# A nanobody against a SLOG family protein from Bosea

The target is a SLOG family protein from Bosea, possibly a single domain of it: MTTAIICGGRSYGIVPSDHAPAAYERLRADADREKARLAQILMAAVDRLGIDRMVMGDQKGADYLASSWCHEHDVPFQVYEADWRTHGDAAGPIRNLQMIKEERPMPEICIAFPGSRGTRNMVKQAQAHFLRVIPIDWTP

The starting binder is a nanobody (VHH) of 115 residues: EVQLVESGGGLVQTGDSLRLSCAASGSNISLYASAWFRQAPGKQRELVARVLDTGSAYYADFAKVRFTISRDTAKQTVYLQMSSLRPEDTAVYYCAVDIRLEQYWGQGTQVTVSS

Predicted starting complex, target first:
């Protein structure tokens, strides 16, 4: 069994809610392109890398798209929730480390879609634990 | 400066055991993850085993039964005990440690398993 961590930005595949009306069609096209890209990458991960289980956080964007994709394609997955009430600003990083240290069998690969500080934290923790990191459409 | 020096490689026969050592200097490896990788001729470097700062060890499928990663924190040394060696285990074996988000690698030690 080969498990991958899926991560990425909270805005990945999302039309920003505060957009100007005139920008909607372009922003929608950008979001649709990102959704299609994520689906393509996850399918390739299953077909070409032999990944048969995925884990992700509980945020909008890449996390939600990944868990939804896994559900629709009957790929086993587990969502790891961050406990913001207990840990405040540390909740995200703590949850990211839980995916590495608590998931069994331990994940071997981290697939990272474009994102911000939280995604960079996930990638750095994966690197520090000798997971293979596959960044998608960006350079860490 | 952090330095890693592997030793213990050599030529052995199918079915033999071998213990690789990785002596670390310049940092306390018990605070970080350590790993063994290997690279056979013409192949990509692949994970053999890793041990987390918690002491939990994780193994690639080919290594799960036959290999054991361990550490001696007093000696600052990471070990790979290899048993029931096969010709396909022939490779250069590398020790690695990630220290404060910087990865350090040894020069490698050759393991050759003859039929």
């Amino acid at each position: 069994m080969t498990t991958a961590i899926i991560c990425g930005g909270r805005s990945y595949g999302i039309v920003p809610s505060d957009h100007a009306p005139a920008a909607y069609e372009r922003l929608r096209a950008d979001a649709d392109r990102e959704k299609a890209r994520l689906a393509q990458i996850l399918m390739a991960a299953v077909d070409r890398l032999g990944i048969d289980r995925m884990v992700m956080g509980d945020q909008k964007g890449a996390d939600y798209l990944a868990s939804s994709w896994c559900h629709e394609h009957d790929v086993p997955f587990q969502v790891y929730e961050a406990d913001w009430r207990t840990h405040g600003d540390a909740a995200g990083p703590i949850r990211n480390l839980q995916m590495i240290k608590e998931e069994r069998p331990m994940p071997e690969i981290c697939i990272a879609f474009p994102g911000s500080r939280g995604t960079r934290n996930m990638v750095k923790q994966a690197q520090a634990h000798f997971l293979r990191v596959i960044p998608i459409d960006w350079t860490p | 400066e952090v330095q890693l020096v592997e030793s213990g490689g050599g030529l052995v026969q199918t079915g033999d055991s071998l213990r690789l050592s990785c002596a670390a200097s310049g940092s306390n490896i018990s605070l970080y993850a350590s790993a063994w990788f290997r690279q056979a001729p013409g192949k990509q470097r692949e994970l053999v085993a890793r041990v987390l700062d918690t002491g939990s060890a994780y193994y690639a499928d080919f290594a799960k039964v036959r290999f054991t990663i361990s550490r001696d924190t007093a000696k600052q040394t990471v070990y790979l005990q290899m048993s029931s060696l096969r010709p396909e285990d022939t490779a250069v074996y590398y020790c690695a440690v990630d220290i404060r988000l910087e990865q350090y690698w040894g020069q490698g030690t050759q393991v050759t398993v003859s039929s």

The site on the target combines helical residues (I100, K101, K124, Q125, Q127, A128 and H129) with loop residues (R104, M106, P107, E108, F130 and L131). Numbering runs sequentially along each chain and follows no antibody scheme.

Every structure and binding outcome described here is computed, not measured. Each candidate carries one substitution in the binder and is compared with the current lead, which at first is the starting design.

## Around the target's F130

Does R50E strengthen the binder's hold on the target?

Result: No, predicted binding gets weaker. The binder's R50, in CDR2, hydrogen-bonds to the backbone of the target's P107 and F130 and lies against F130 and L131. Glutamate is shorter and cannot donate hydrogen bonds to backbone carbonyls, which may explain the loss. The candidate has no reliable pose from which to read new contacts.

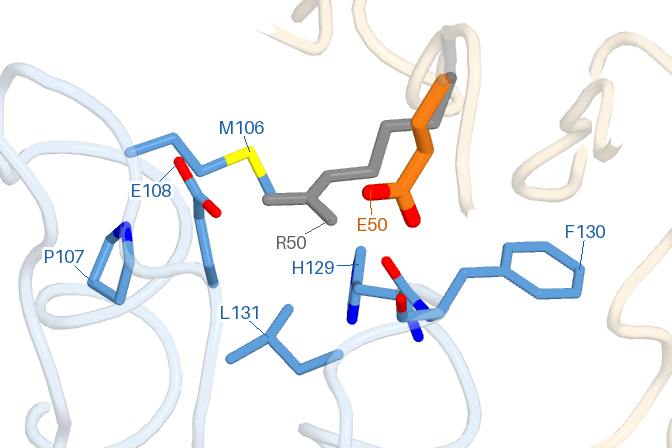
R50E laid onto the earlier pose near the target's P107, F130 and L131, with the old side chain gray, the new one orange and target residues blue. In every panel, a dashed line is a polar contact in that particular model; the text follows the consensus of the predictions, so the two can differ.

How would you describe the impact of D98N on binding?

Result: Negative, according to the prediction. The binder's D98, in CDR3, touches the target's A128 and F130. Asparagine keeps nearly the same shape without the charge, yet the complex becomes uncertain. The carboxylate may matter, although it forms no salt bridge with the target.

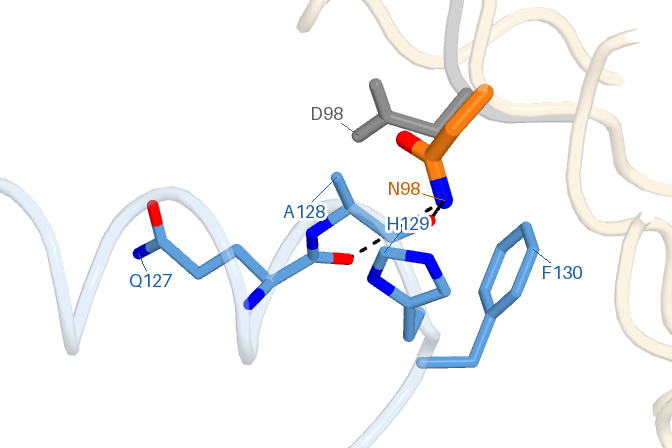
D98N beside the target's Q127, A128, H129 and F130.

Is binding preserved, improved or reduced following A35K?

Result: Greatly reduced, as modelled. The binder's A35, in CDR1, rests its methyl group against the target's F130. No dependable pose emerges with lysine, whose long, charged side chain probably has no room beside the ring.

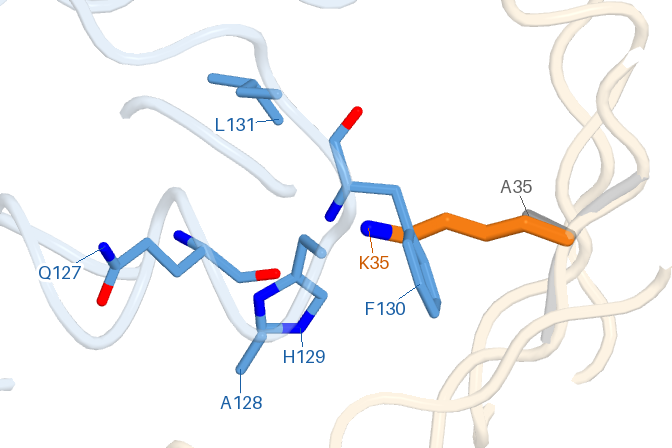
A35K overlaid on the earlier pose, near the target's H129, F130 and L131.

Does R50G tighten the binder's grip?

Result: No, computed binding gets much weaker. Glycine removes the side chain that bonds to the target's backbone and covers F130 and L131, and the binder can no longer be placed with confidence. Together with R50E, this suggests that arginine's reach and hydrogen-bond donors both help to seat the binder.

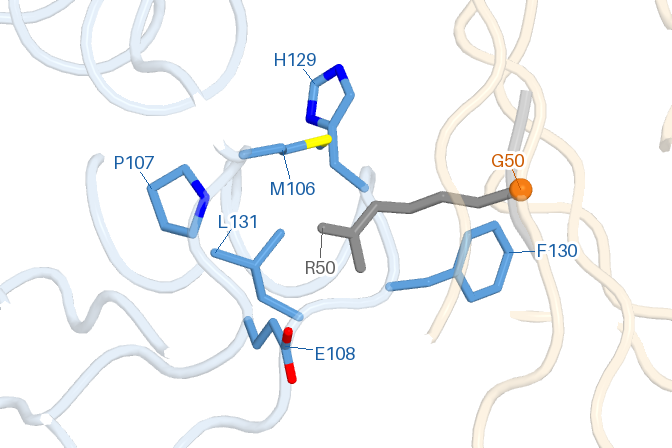
R50G superimposed on the earlier pose, with the target's P107, F130 and L131.

## The M106 loop and the F130 pocket

What impact does Y58W have on binding?

Result: Positive, the prediction says. The binder's Y58, in CDR2, lies against the target's M106. Tryptophan keeps that contact and also reaches E108. Its broader ring plausibly covers more of this loop, and methionine is a good partner for an aromatic face. Y58W is carried into the current lead.

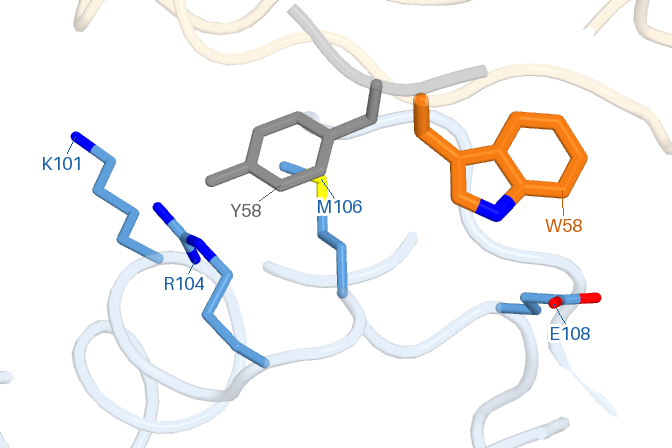
Y58W alongside the target's R104, M106 and E108.

Does D98L leave binding preserved, improved or reduced?

Result: Sharply reduced in the computation. Leucine might seem a natural neighbour for the target's A128 and F130, which the binder's D98 touches, but it yields no trustworthy pose. Since asparagine costs less, the position appears to want a compact polar group, preferably a charged one.

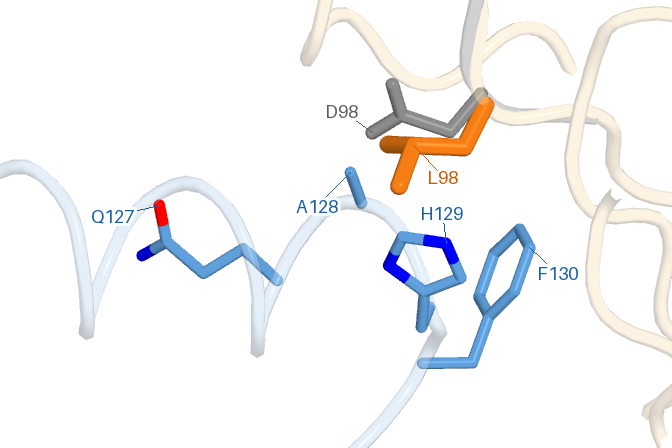
D98L placed on the earlier pose, next to the target's A128, H129 and F130.

Does A35V strengthen binding?

Result: No, it is expected to weaken binding greatly. Valine adds just two methyl groups where the binder's A35 meets the target's F130, and that is enough to leave the pose unresolved. Valine is uncharged, so lack of space is the simplest explanation that covers both it and lysine.

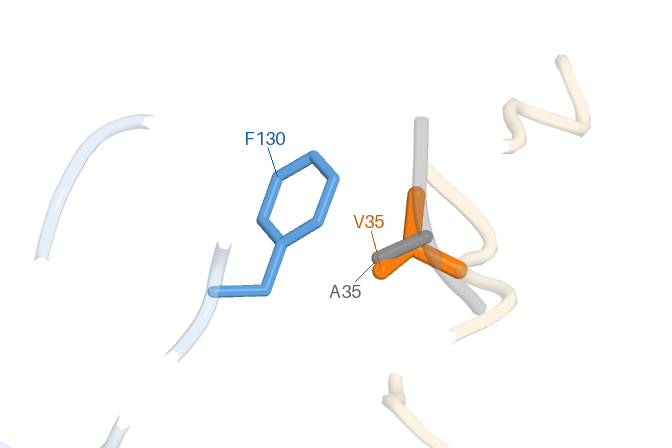
A35V next to the target's F130.

## Along the helix from K124 to H129

How would you describe the effect of A33T?

Result: Positive, as computed. The binder's A33, in CDR1, touches the target's H129 and F130. Threonine retains both contacts and, in this model, adds a hydrogen bond to H129. A small, neutral side chain with a hydroxyl and a methyl group seems well suited to a polar ring beside a nonpolar one. The current lead now carries A33T + Y58W.

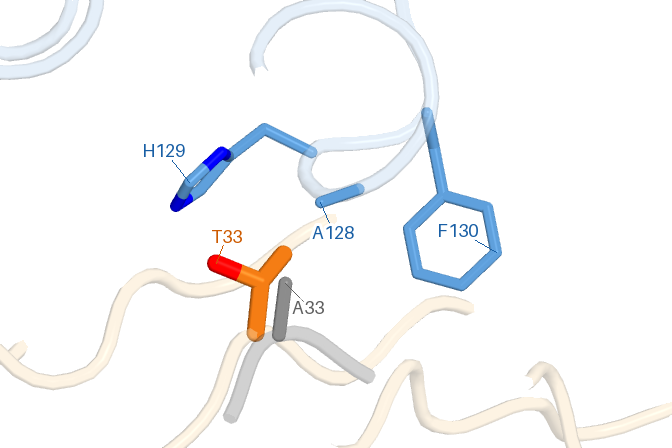
A33T with the target's A128, H129 and F130.

Is binding preserved, improved or reduced after L101Y?

Result: Improved, by prediction. The binder's L101, in CDR3, contacts the target's K124. Tyrosine stays against K124 and extends to A128, one helical turn along. The flat ring probably covers more of the helix, including the hydrocarbon part of the lysine. The current lead becomes A33T + Y58W + L101Y.

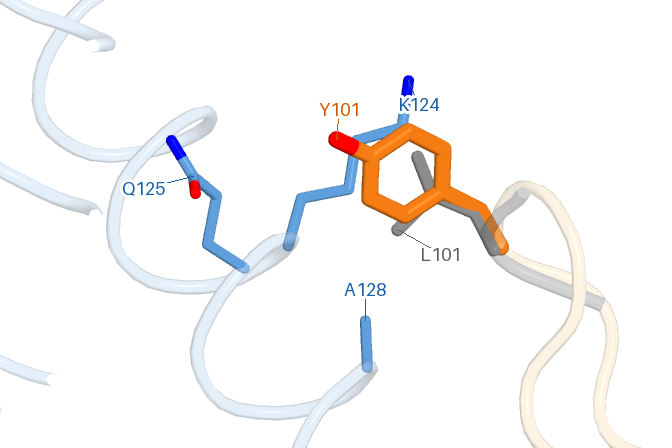
The binder's L101Y by the target's K124, Q125 and A128.

Does D98N strengthen the hold when made in this newer lead?

Result: No, modelled binding again gets weaker. This time the pose is clear, and the binder's N98 touches the target's A128 and F130 just as D98 does. The contacts therefore do not explain the loss, though seeing it in different backgrounds supports a preference for aspartate.

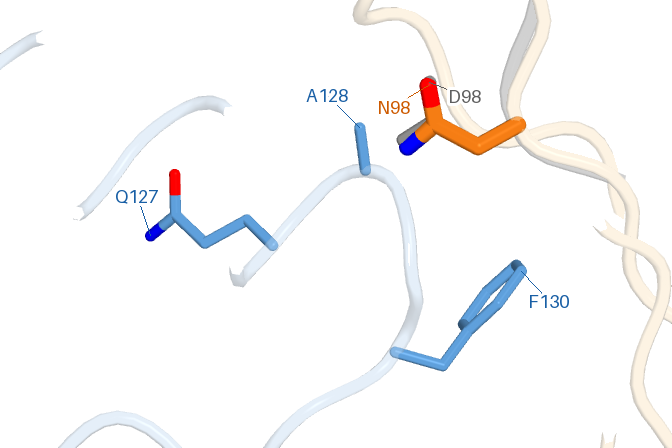
D98N near the target's Q127, A128 and F130.

What is the impact of T33E on binding?

Result: Strongly negative in the prediction. The binder's T33 sits against the target's H129 and F130, whereas glutamate gives no credible pose. Its extra length, its negative charge or both may be unwelcome so close to these rings.

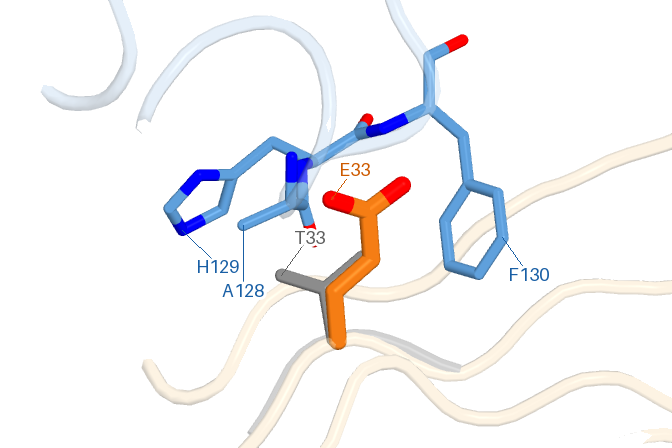
T33E laid over the earlier pose, beside the target's A128, H129 and F130.

## CDR2 and the base of CDR3

Is binding preserved, improved or reduced with T54P?

Result: Heavily reduced, as computed. Neither threonine nor proline at this CDR2 position keeps a consistent contact with the target, but the neighbours change. The binder's S56 loses the hydrogen bond it makes to the target's R104 in the current lead, while the binder's L52 gains contact with H129. Proline restricts the backbone and lacks an amide hydrogen, so it probably acts by reshaping the loop.

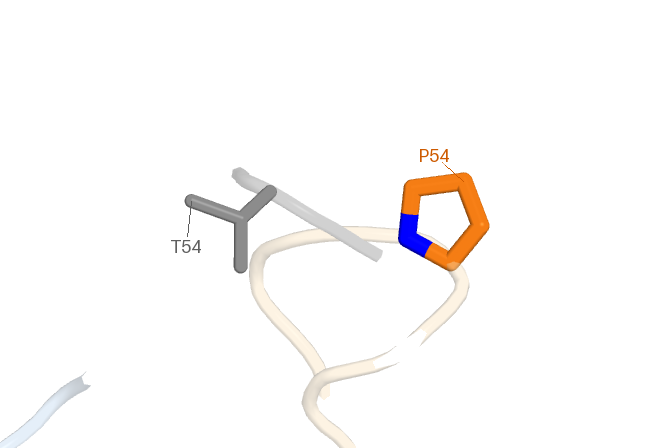
T54P, with the old binder laid onto the new pose and no target residue close enough to be drawn.

Does V97I help the binder hold the target?

Result: No, predicted binding stays roughly where it was. The binder's V97, in CDR3, only grazes the target's F130, and isoleucine does the same. The extra carbon apparently adds nothing useful to the interface, and the current lead keeps valine.

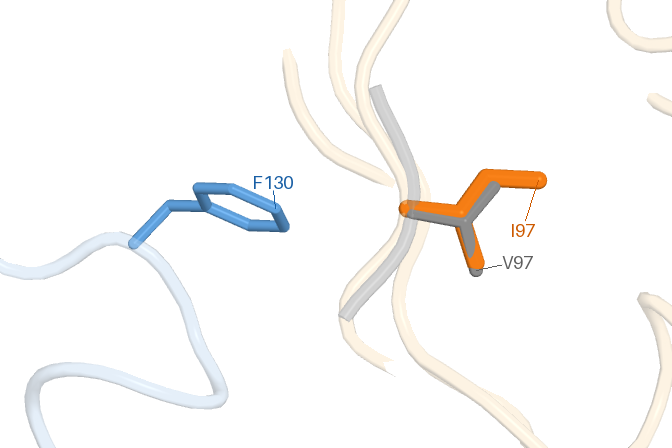
V97I and the target's F130.

How would you describe the impact of S56V?

Result: Negligible, according to the model. The binder's S56, in CDR2, hydrogen-bonds to the target's R104. Valine gives up that bond and leans against M106 instead, so a polar contact and a nonpolar one may roughly cancel. This also suggests that the lost R104 bond alone does not account for the T54P result. Serine stays.

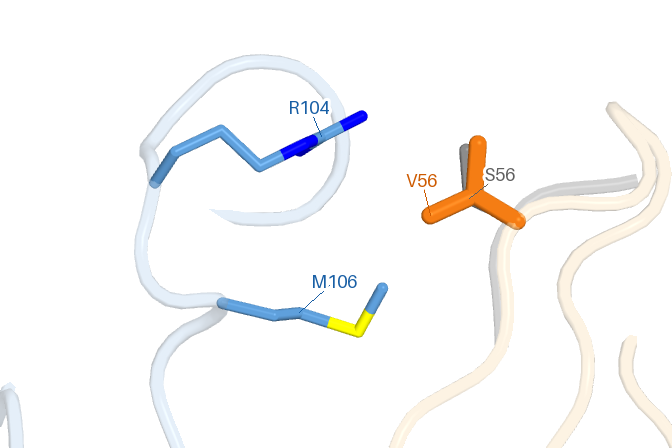
S56V with the target's R104 and M106.

Following L52W, is binding preserved, improved or reduced?

Result: Much reduced, as predicted. In the current lead, the binder's L52, in CDR2, contacts the target's K101 and M106. Tryptophan keeps these and adds I100 and H129, but the binder's S56 loses its bond to R104. The bulky ring may force CDR2 out of its preferred position, a reminder that touching more residues need not mean fitting better.

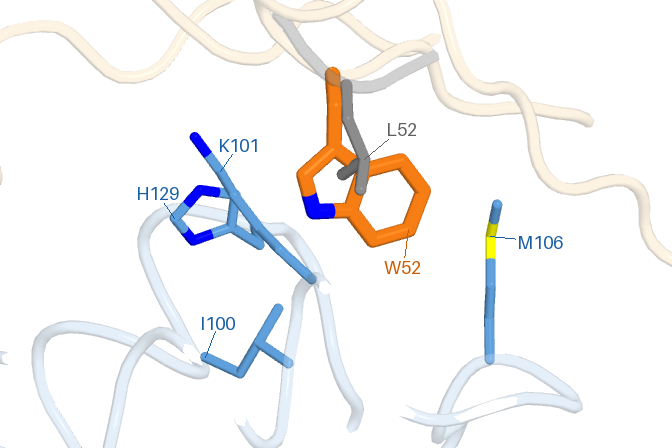
L52W among the target's I100, K101, M106 and H129.

## Facing H129 and F130

Does R50G strengthen binding now that the lead carries A33T + Y58W + L101Y?

Result: No, binding is again computed to be much weaker. Here the binder's R50 hydrogen-bonds to the backbone of the target's P107, H129 and F130 and rests against L131. With glycine, no convincing pose remains. The gains elsewhere do not seem to make this anchor dispensable.

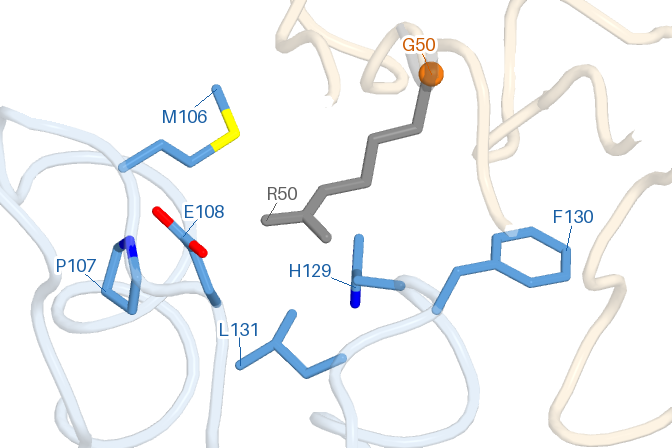
R50G set onto the earlier pose, near the target's P107, H129, F130 and L131.

What effect does A96L have on binding?

Result: A large negative one, by prediction. The binder's A96, at the start of CDR3, touches the target's F130, and with leucine the binder's placement becomes uncertain. As at binder position 35, a larger side chain probably fills space that the ring needs.

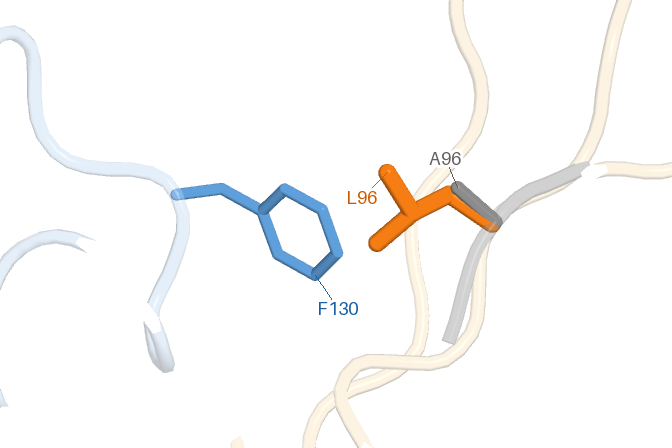
A96L overlaid on the earlier pose beside the target's F130.

Is binding preserved, improved or reduced following T33D?

Result: Greatly reduced, as modelled. Like the binder's T33, aspartate touches the target's H129 and F130, and it also hydrogen-bonds to H129, so the contacts do not explain the drop. Both acidic residues fare badly here while threonine helps, which suggests a cost for partly burying a negative charge. A hydrogen bond to H129 is evidently not enough.

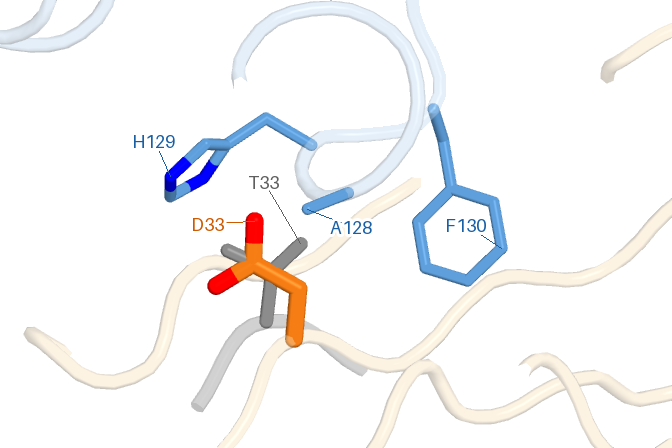
T33D against the target's A128, H129 and F130.

## The final design

The best design overall is A33T + Y58W + L101Y. It has a confidently modelled interface and is predicted to bind far better than the starting nanobody.

Its sequence is: EVQLVESGGGLVQTGDSLRLSCAASGSNISLYTSAWFRQAPGKQRELVARVLDTGSAWYADFAKVRFTISRDTAKQTVYLQMSSLRPEDTAVYYCAVDIRYEQYWGQGTQVTVSS

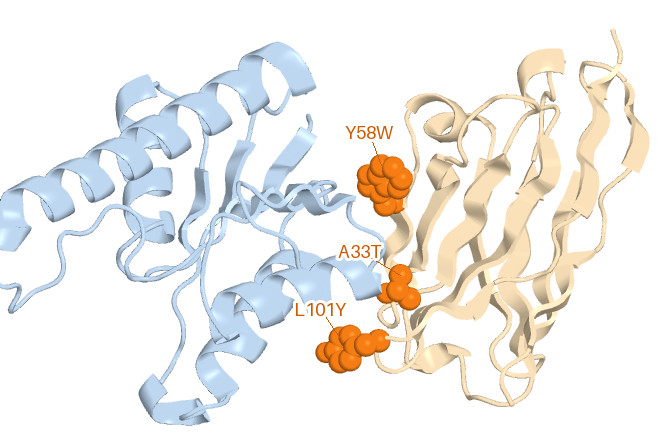
The whole final complex, with the target pale blue, the binder pale orange and the side chains that differ from the start as orange spheres.

## What this target wants from a binder

The predictions favor a close-fitting pocket for the target's F130, lined by the binder's T33, A35, F37, A96, D98 and Q103. Alanine is preferred at 35 and 96, where every larger residue tried is very costly. Position 98 favors aspartate over asparagine and especially over leucine. Position 33 favors small, neutral threonine, although its hydrogen bond to H129 does not persist in the final model.

Beside the pocket, the predictions favor arginine at binder position 50, bonding to the backbone of the target's P107, H129 and F130. The binder's D53 forms a salt bridge with the target's K101, and its Q103 bonds to the backbone of Q127, but neither these nor F37 is tested by substitution.

On the flanks, larger aromatic side chains are favored: the binder's W58 over the target's M106 and E108, and its Y101 along K124 and A128. Serine or valine serves about equally at binder position 56, as does valine or isoleucine at 97.

The predictions argue against crowding the F130 pocket, replacing the binder's R50 or D98, or placing an acidic residue at 33, tryptophan at 52 or proline at 54.